# Editing a Minibinder Against an Actinomycete 2TM Protein

A lone tryptophan stood near one end of the site examined here, a mostly helical stretch of a 2TM domain-containing protein from Actinomycetes. Its intended partner was a 91-residue minibinder with two helices. Nothing was measured in a laboratory: every structure and outcome came from computation.

Target sequence: MSDIGSHPYPDPLGDEAELRRLALKRLKAKRDLKAHVLAYVAVNAFLVVLWYMTSGGFFWPIFPILGWGIGLAFHVMDVVSPEPGPAEVAAEMERLRRPSGV

Starting binder: SEEELEEEEKELEKFERFVEGVINFFKSLVPIVLFHAEKNGKNSKKAKAVLKLLLSLIDFLEDVLEDTRRERRAVRRLREAEEREREAASQ

Folding the sequences together gives this model.
Amino acid sequence: MSDIGSHPYPDPLGDEAELRRLALKRLKAKRDLKAHVLAYVAVNAFLVVLWYMTSGGFFWPIFPILGWGIGLAFHVMDVVSPEPGPAEVAAEMERLRRPSGV
Amino acid sequence: SEEELEEEEKELEKFERFVEGVINFFKSLVPIVLFHAEKNGKNSKKAKAVLKLLLSLIDFLEDVLEDTRRERRAVRRLREAEEREREAASQ
Repeated sequence: MSDIGSHPYPDPLGDEAELRRLALKRLKAKRDLKAHVLAYVAVNAFLVVLWYMTSGGFFWPIFPILGWGIGLAFHVMDVVSPEPGPAEVAAEMERLRRPSGV
Repeated sequence: SEEELEEEEKELEKFERFVEGVINFFKSLVPIVLFHAEKNGKNSKKAKAVLKLLLSLIDFLEDVLEDTRRERRAVRRLREAEEREREAASQ
């Protein structure tokens, strides 16, 4: 019957404003990814149409598809991977304090 | 706050209009691709493949548009809920 709750690991304890801020941040990150995907798809689809209408020979749109596609893949990975929790961030910061950790 | 939600709603509206513009642009390319295929007498396989690409892209963008509209409506409902709470507290 003890209240030995794990603190400070839980995020905002009873702080609805902090929970709301985190939710908005995640929604904005997903929207930024959607905008990036839309730009990627629109530009490359236009280039494919242009390739067809000009020559239909060498498939030169492959270059922007692959070049920009690598950047989009990193953006997708960044959004899909959840952010570390506050406790995880604090632990990583402590590890990076080399002068005291040697 | 109500102001942050209002700003988010406006940003979503701007994005929605942008997506609508992109959809309309690609819809306008459909008759151009068809005209180009007829004019040149080219292999209908290539014309069908490009047309299928365009139609698939338009369908994808329509889904993005609908998702954006749902998100904007959700943000508006949150703003209206905060408005009702504020009004109830001031009575």

Each trial edited the running best, initially the starting binder.

## Trial 1: Leu12 to Asn and Leu53 to Arg

Binder Leu12 lay in the first helix and Leu53 in the second, with no assignable contacts because the starting design could not be placed reliably on the target. Taken together, the edits appeared to disfavor predicted binding and were discarded. Placement remained uncertain, though the loss of two hydrophobic side chains was a plausible cause.

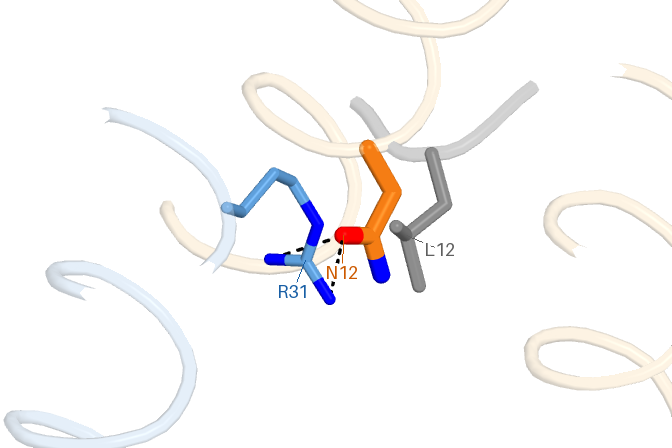
Binder Leu12 to Asn, with the old side chain in gray, the new one in orange and target Arg31 in blue. Each close-up shows one of several predicted models, with close polar atoms joined by dashes; a bond that most other predictions lack is treated as absent in the text.

## Trial 2: Val19 to Thr

Binder Val19, in the first helix, likewise had no established partner. The edit was expected to weaken the complex and was dropped. No dependable arrangement emerged. Threonine resembles valine but exchanges a methyl for a hydroxyl, suggesting that polarity was unwelcome here.

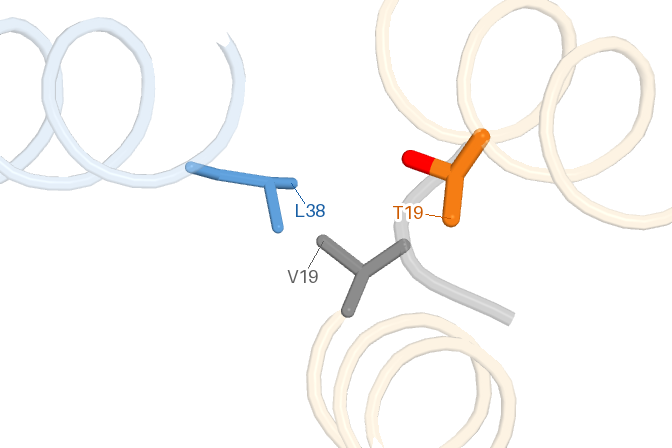
Binder Val19 to Thr, with target Leu38.

## Trial 3: Phe60 to Asn

The contacts of binder Phe60, in the second helix, were also unknown. The variant was predicted to bind more weakly than the running best and was set aside. Its position stayed unresolved, but a small amide may have offered too little nonpolar surface to replace the ring.

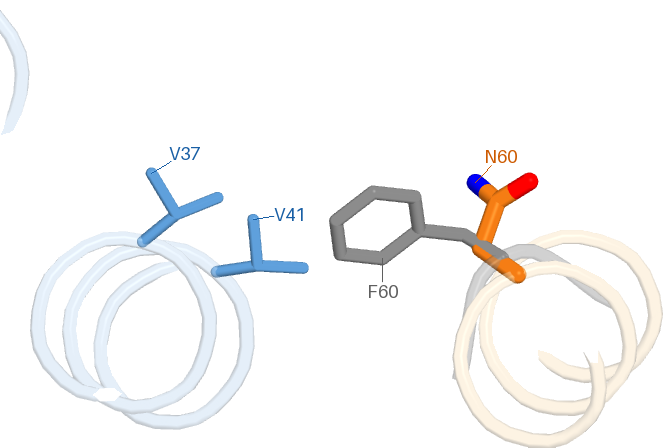
Binder Phe60 to Asn, with target Val37 and Val41.

## Trial 4: Glu38 to Lys and Glu71 to Asp

Neither binder Glu38, late in the first helix, nor Glu71, in the second, had defined contacts. Taken together, the edits appeared to favor predicted binding by a large margin, and both were carried forward.

The complex could now be modelled with confidence. Asp71 lay against target Leu27 and formed salt bridges with target Lys30 and Lys34, while binder Lys38 found no consistent partner. The shorter acid may have positioned its charge well between the target lysines, although neither edit was tested alone.

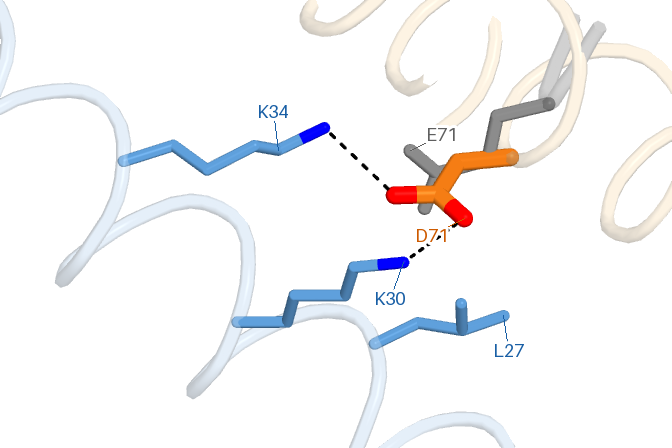
Binder Glu71 to Asp, with target Leu27, Lys30 and Lys34.

## Trial 5: Leu12 to Tyr

Binder Leu12 now rested against target Arg31. The edit was expected to strengthen the complex and was kept. Tyr12 preserved that contact and added a hydrogen bond to the backbone of target Leu27. Nearby, binder Glu4 gained a salt bridge to target Lys28, while binder Glu8 lost its packing against target Arg31. Tyrosine probably suited this position by combining a broad packing surface with a far-reaching hydroxyl.

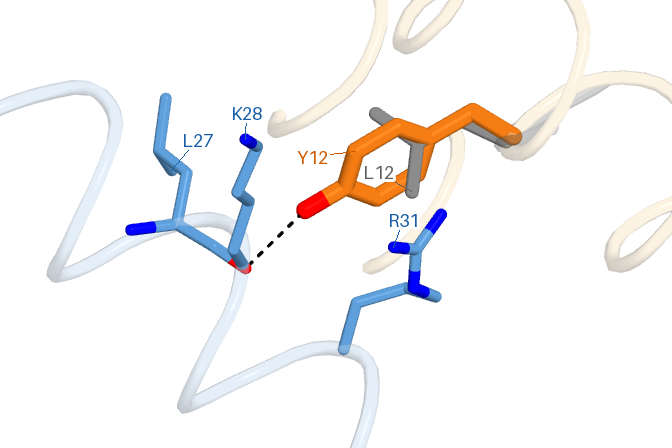
Binder Leu12 to Tyr, with target Leu27, Lys28 and Arg31.

## Trial 6: Ile32 to Thr

Binder Ile32, in the first helix, leaned on target Met53. The variant was predicted to bind more weakly than the running best, so isoleucine stayed. Thr32 only grazed the methionine, although binder Phe60 gained contact with target Val41. A small polar residue probably made a poor neighbor for the hydrophobic methionine.

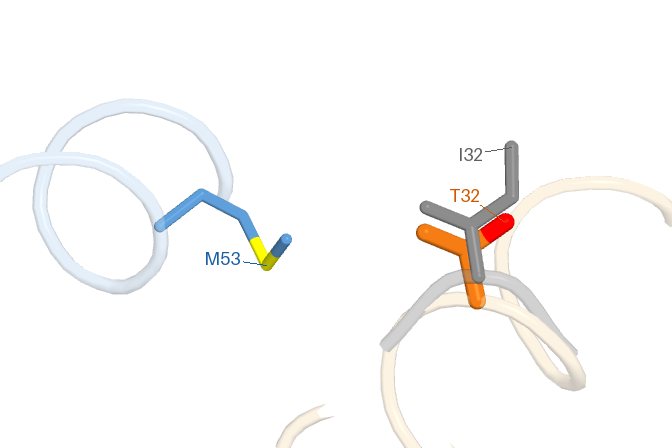
Binder Ile32 to Thr, with target Met53.

## Trial 7: Phe15 to Leu

Binder Phe15, in the first helix, spanned target Lys34, Ala35 and Leu38. Taken on its own, the edit appeared to favor computed binding and was adopted.

Leu15 retained target Lys34 and Ala35 but gave up Leu38. Binder Glu8 and Glu11 engaged target Arg31 through packing and a salt bridge, respectively, and binder Tyr12 settled against target Leu27, while binder Glu4 and Phe60 lost contacts. The smaller hydrophobe may have let the helix seat better around the arginine.

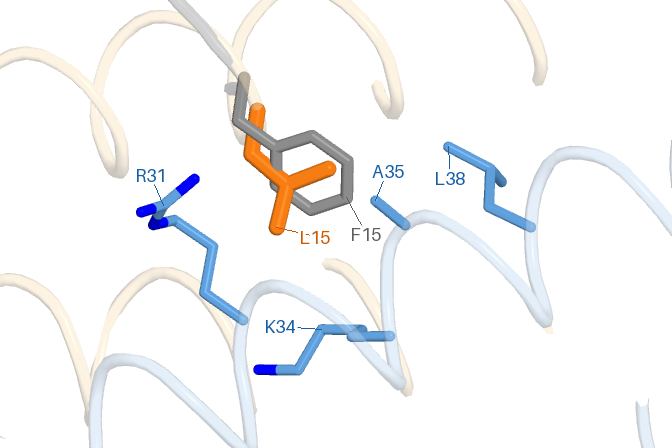
Binder Phe15 to Leu, with target Arg31, Lys34, Ala35 and Leu38.

## Trial 8: Val19 to Ile

Binder Val19 sat against target Leu38. The edit was expected to leave the strength of the complex about unchanged and was not kept. Ile19 met the same leucine, amid gains and losses elsewhere. The position apparently had room for an extra carbon but little use for it.

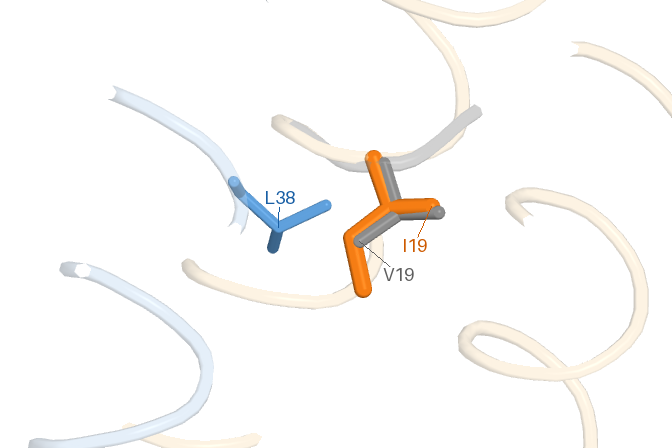
Binder Val19 to Ile, with target Leu38.

## Trial 9: Phe18 to Tyr and Asn40 to His

In the binder's first helix, Phe18 touched target Leu38, whereas Asn40 had no regular partner. The variant was predicted to bind more strongly than the running best and replaced it.

Tyr18 only brushed the leucine, and His40 made no lasting contact, so local interactions did not explain the gain. Elsewhere, binder Leu15, Val22 and Phe60 picked up target Arg31, Ala42 and Val37, respectively, and binder Glu85 no longer lay near the like charge of target Glu16. A subtle repositioning may have helped, but neither edit could be credited separately.

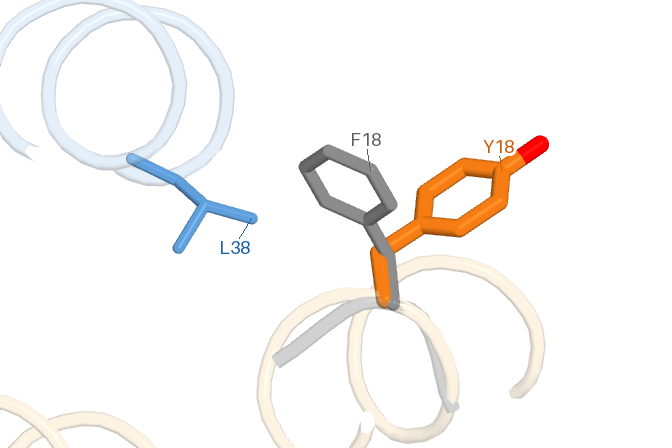
Binder Phe18 to Tyr, with target Leu38.

## Trial 10: Ile32 to Leu

Binder Ile32 still contacted target Met53. Taken on its own, the edit appeared neutral for predicted binding and was not adopted. Leu32 scarcely reached the methionine, just as threonine had. Their different outcomes suggested that hydrophobic character mattered more here than close contact.

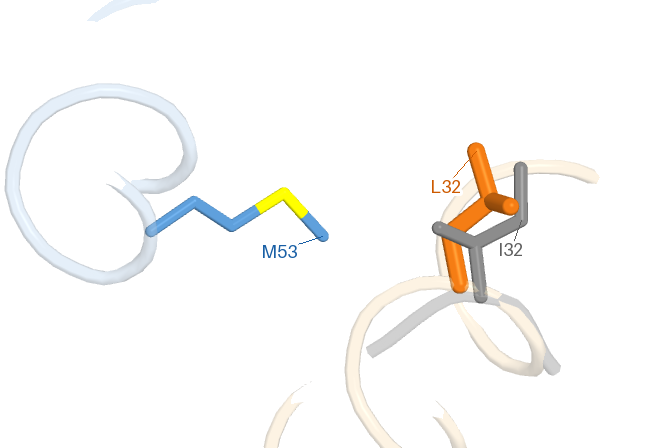
Binder Ile32 to Leu, with target Met53.

## Trial 11: Asn43 to Lys and Leu78 to Ala

Binder Asn43, in the connecting loop, had no stable contact, while Leu78, in the second helix, lay against target Arg20 and Ala23. The pair was expected to weaken the complex and was rejected. Neither new residue held onto the target, and binder Tyr12 and Asp67 each lost a hydrogen bond. Alanine was probably too short to replace the leucine's packing, although this trial alone could not separate the edits.

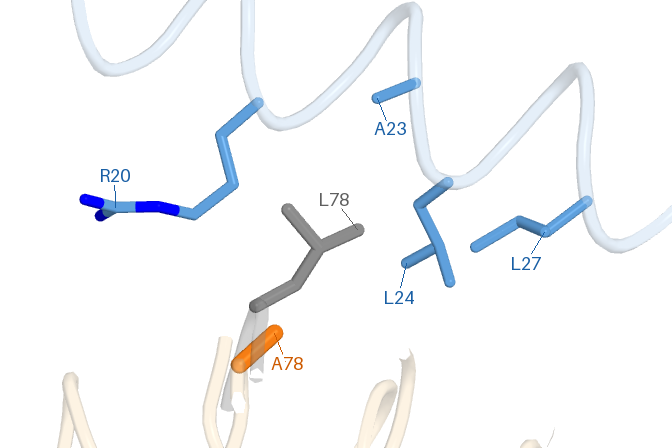
Binder Leu78 to Ala, with target Arg20, Ala23, Leu24 and Leu27.

## Trial 12: Leu5 to Tyr and Leu34 to Thr

In the binder's first helix, Leu5 met target Leu24 and Leu34 had no persistent partner. The variant was predicted to bind about as strongly as the running best, which stood. Tyr5 kept the same contact and Thr34 remained unengaged, so the interface apparently gained little.

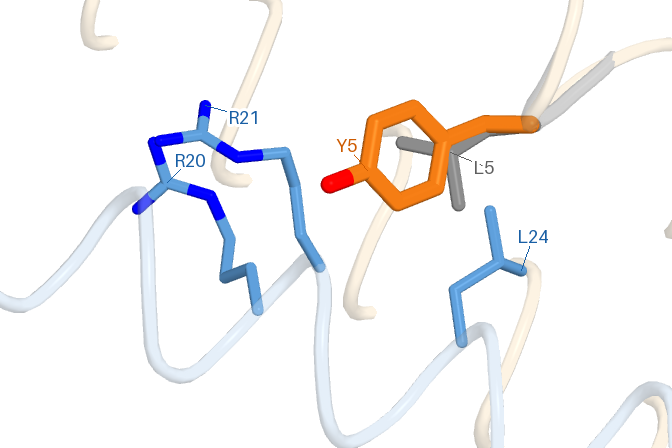
Binder Leu5 to Tyr, with target Arg20, Arg21 and Leu24.

## Trial 13: Val50 to Leu

Binder Val50, early in the second helix, adjoined target Tyr52. By itself, the edit appeared neutral for computed binding and was left behind. Leu50 additionally reached target Val49, but binder Phe26 and Leu53 lost target Phe46 and Val48, respectively. The larger side chain may simply have redistributed the packing.

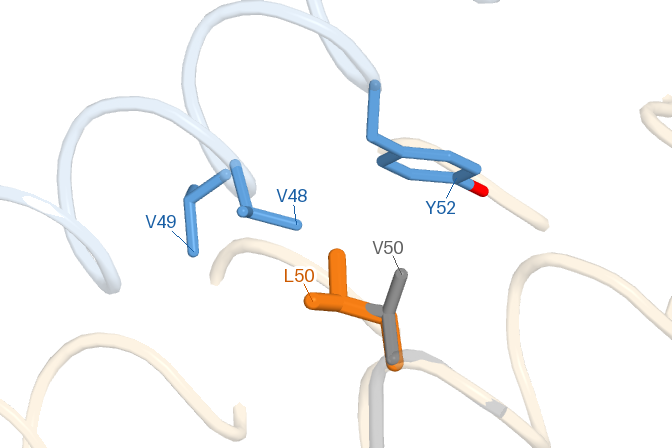
Binder Val50 to Leu, with the old binder overlaid on the new pose beside target Val48, Val49 and Tyr52.

## Trial 14: Leu5 to Tyr and Glu6 to Lys

Binder Leu5 touched target Leu24, while binder Glu6 made no sustained contact. The edits were expected to leave affinity essentially unchanged, and neither was retained. Tyr5 again met the leucine, and Lys6 found no partner. The charge reversal probably lay too far from the target to matter.

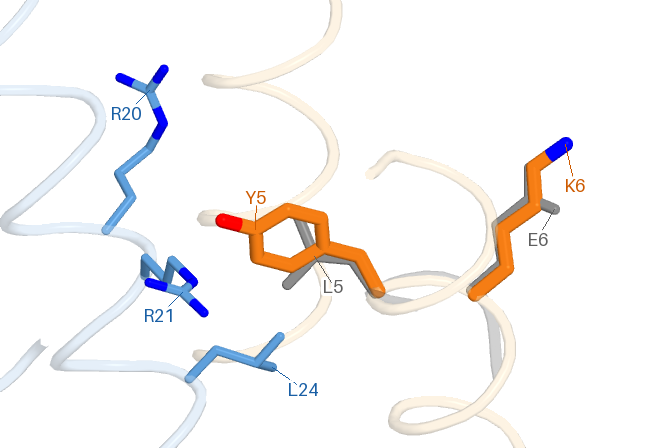
Binder Leu5 to Tyr and Glu6 to Lys, with target Arg20, Arg21 and Leu24.

## Trial 15: Asn43 to Lys and Ala47 to Gly

Binder Asn43 was unengaged, and Ala47, near the start of the second helix, touched target Tyr52. Predicted binding roughly matched that of the running best, which was retained. Lys43 formed a hydrogen bond to the backbone of target Ser55, while Gly47 hardly met the tyrosine. These changes may have cancelled, or both may have been minor.

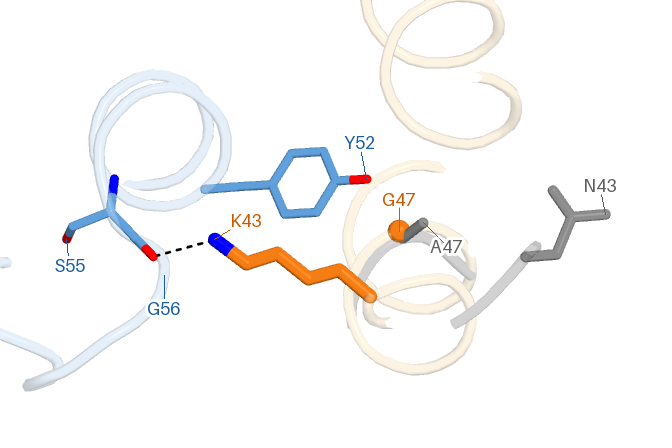
Binder Asn43 to Lys and Ala47 to Gly, with the old binder overlaid on the new pose beside target Tyr52, Ser55 and Gly56.

## Trial 16: Val19 to Ile and Asn43 to Lys

Binder Val19 contacted target Leu38, and binder Asn43 lacked a partner. Taken together, the edits appeared neutral for predicted binding and were dropped. Ile19 preserved the leucine contact. Lys43 did not repeat its hydrogen bond, suggesting that the interaction was marginal.

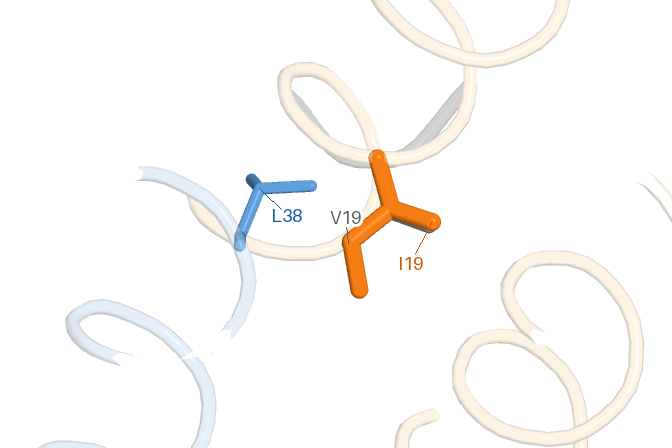
Binder Val19 to Ile, with target Leu38.

## Trial 17: Leu5 to Ser and Phe26 to His

In the first helix, binder Leu5 met target Leu24, and binder Phe26 covered target Ala42, Ala45 and Phe46. The pair was expected to leave the complex about equally stable and was not kept. Ser5 still touched the leucine, while His26 held the alanines but lost the phenylalanine. Histidine's flat ring may have preserved enough packing despite its polarity.

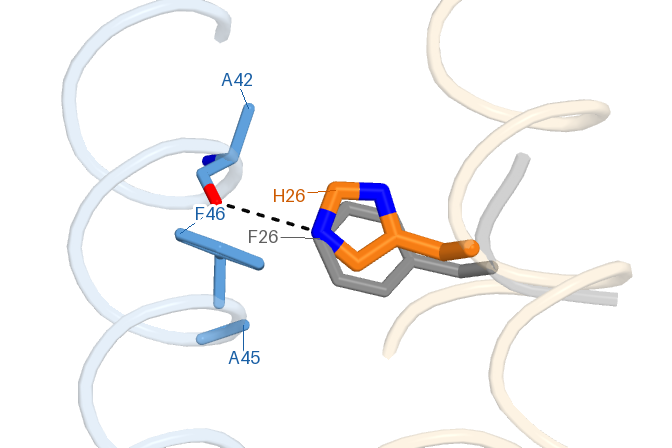
Binder Phe26 to His, with target Ala42, Ala45 and Phe46.

## Trial 18: Leu5 to Tyr

Binder Leu5, beside target Leu24, was now edited alone. The variant was predicted to bind about as strongly as the running best, so leucine remained. Tyr5 kept the same partner while contacts along the second helix shifted. Together with the serine variant, this suggested a permissive position at the interface's edge.

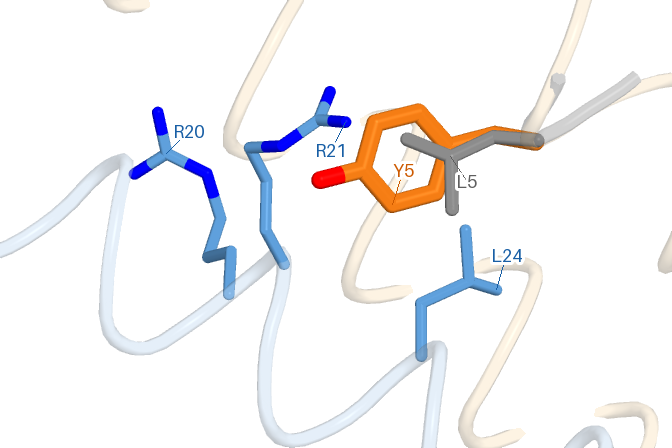
Binder Leu5 to Tyr, with target Arg20, Arg21 and Leu24.

## Trial 19: Asn43 to Lys

Binder Asn43 still had no firm contact from its place in the loop. Taken on its own, the edit appeared neutral for predicted binding and was not adopted. Lys43 was similarly unengaged. Its neutrality pointed to Leu78 to Ala as the likely cause of the loss in trial 11.

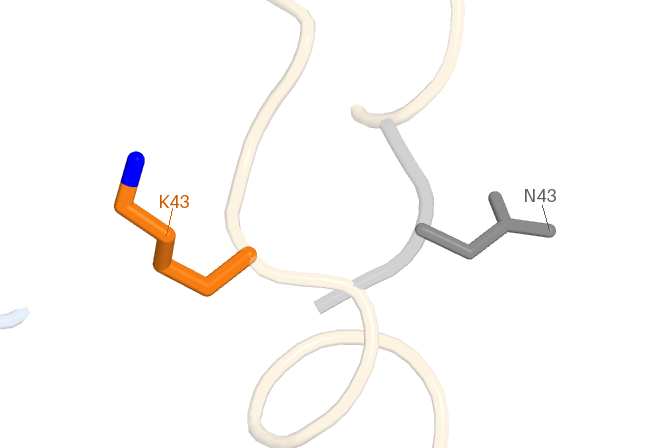
Binder Asn43 to Lys, with the old binder overlaid on the new pose and no target residue near enough to draw.

## The Overall Best and the Target's Preferences

The overall best was the design from trial 9, predicted to bind far better than the start and with a confidently modelled interface. It carried Leu12 to Tyr, Phe15 to Leu, Phe18 to Tyr, Glu38 to Lys, Asn40 to His and Glu71 to Asp.

Final binder: SEEELEEEEKEYEKLERYVEGVINFFKSLVPIVLFHAKKHGKNSKKAKAVLKLLLSLIDFLEDVLEDTRRDRRAVRRLREAEEREREAASQ

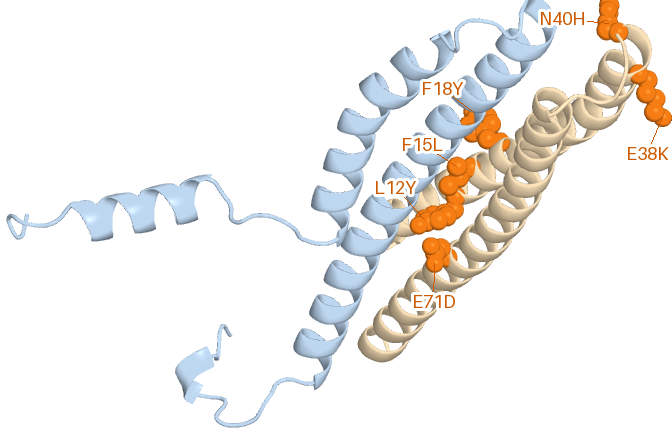
The final complex, with the target in pale blue, the binder in pale orange and side chains that differ from the start as orange spheres.

Along the target's basic stretch, the predictions favored a design with acidic side chains flanked by close packing. Binder Asp67 and Asp71 paired with target Lys30 and Lys34, binder Glu8 and Glu11 with target Arg31, and binder Glu85 with target Arg20. The individually supported gains were tyrosine at binder position 12, which hydrogen-bonded to the target backbone, and leucine rather than phenylalanine at 15. A substantial hydrophobe also seemed preferred at 78.

Farther along, the modelled interface was mainly nonpolar. Binder Val19 and Val22 met target Leu38, binder Phe60 met target Val37, and binder Ile32 met target Met53, while both binder helices gathered around target Tyr52. Valine or isoleucine served at binder position 19, and isoleucine or leucine at 32.

The predictions argued against threonine at binder positions 19 and 32, asparagine at 60, Asn12 combined with Arg53, and probably alanine at 78. Extra bulk at 5 or 50 and a lysine at 43 brought no expected benefit.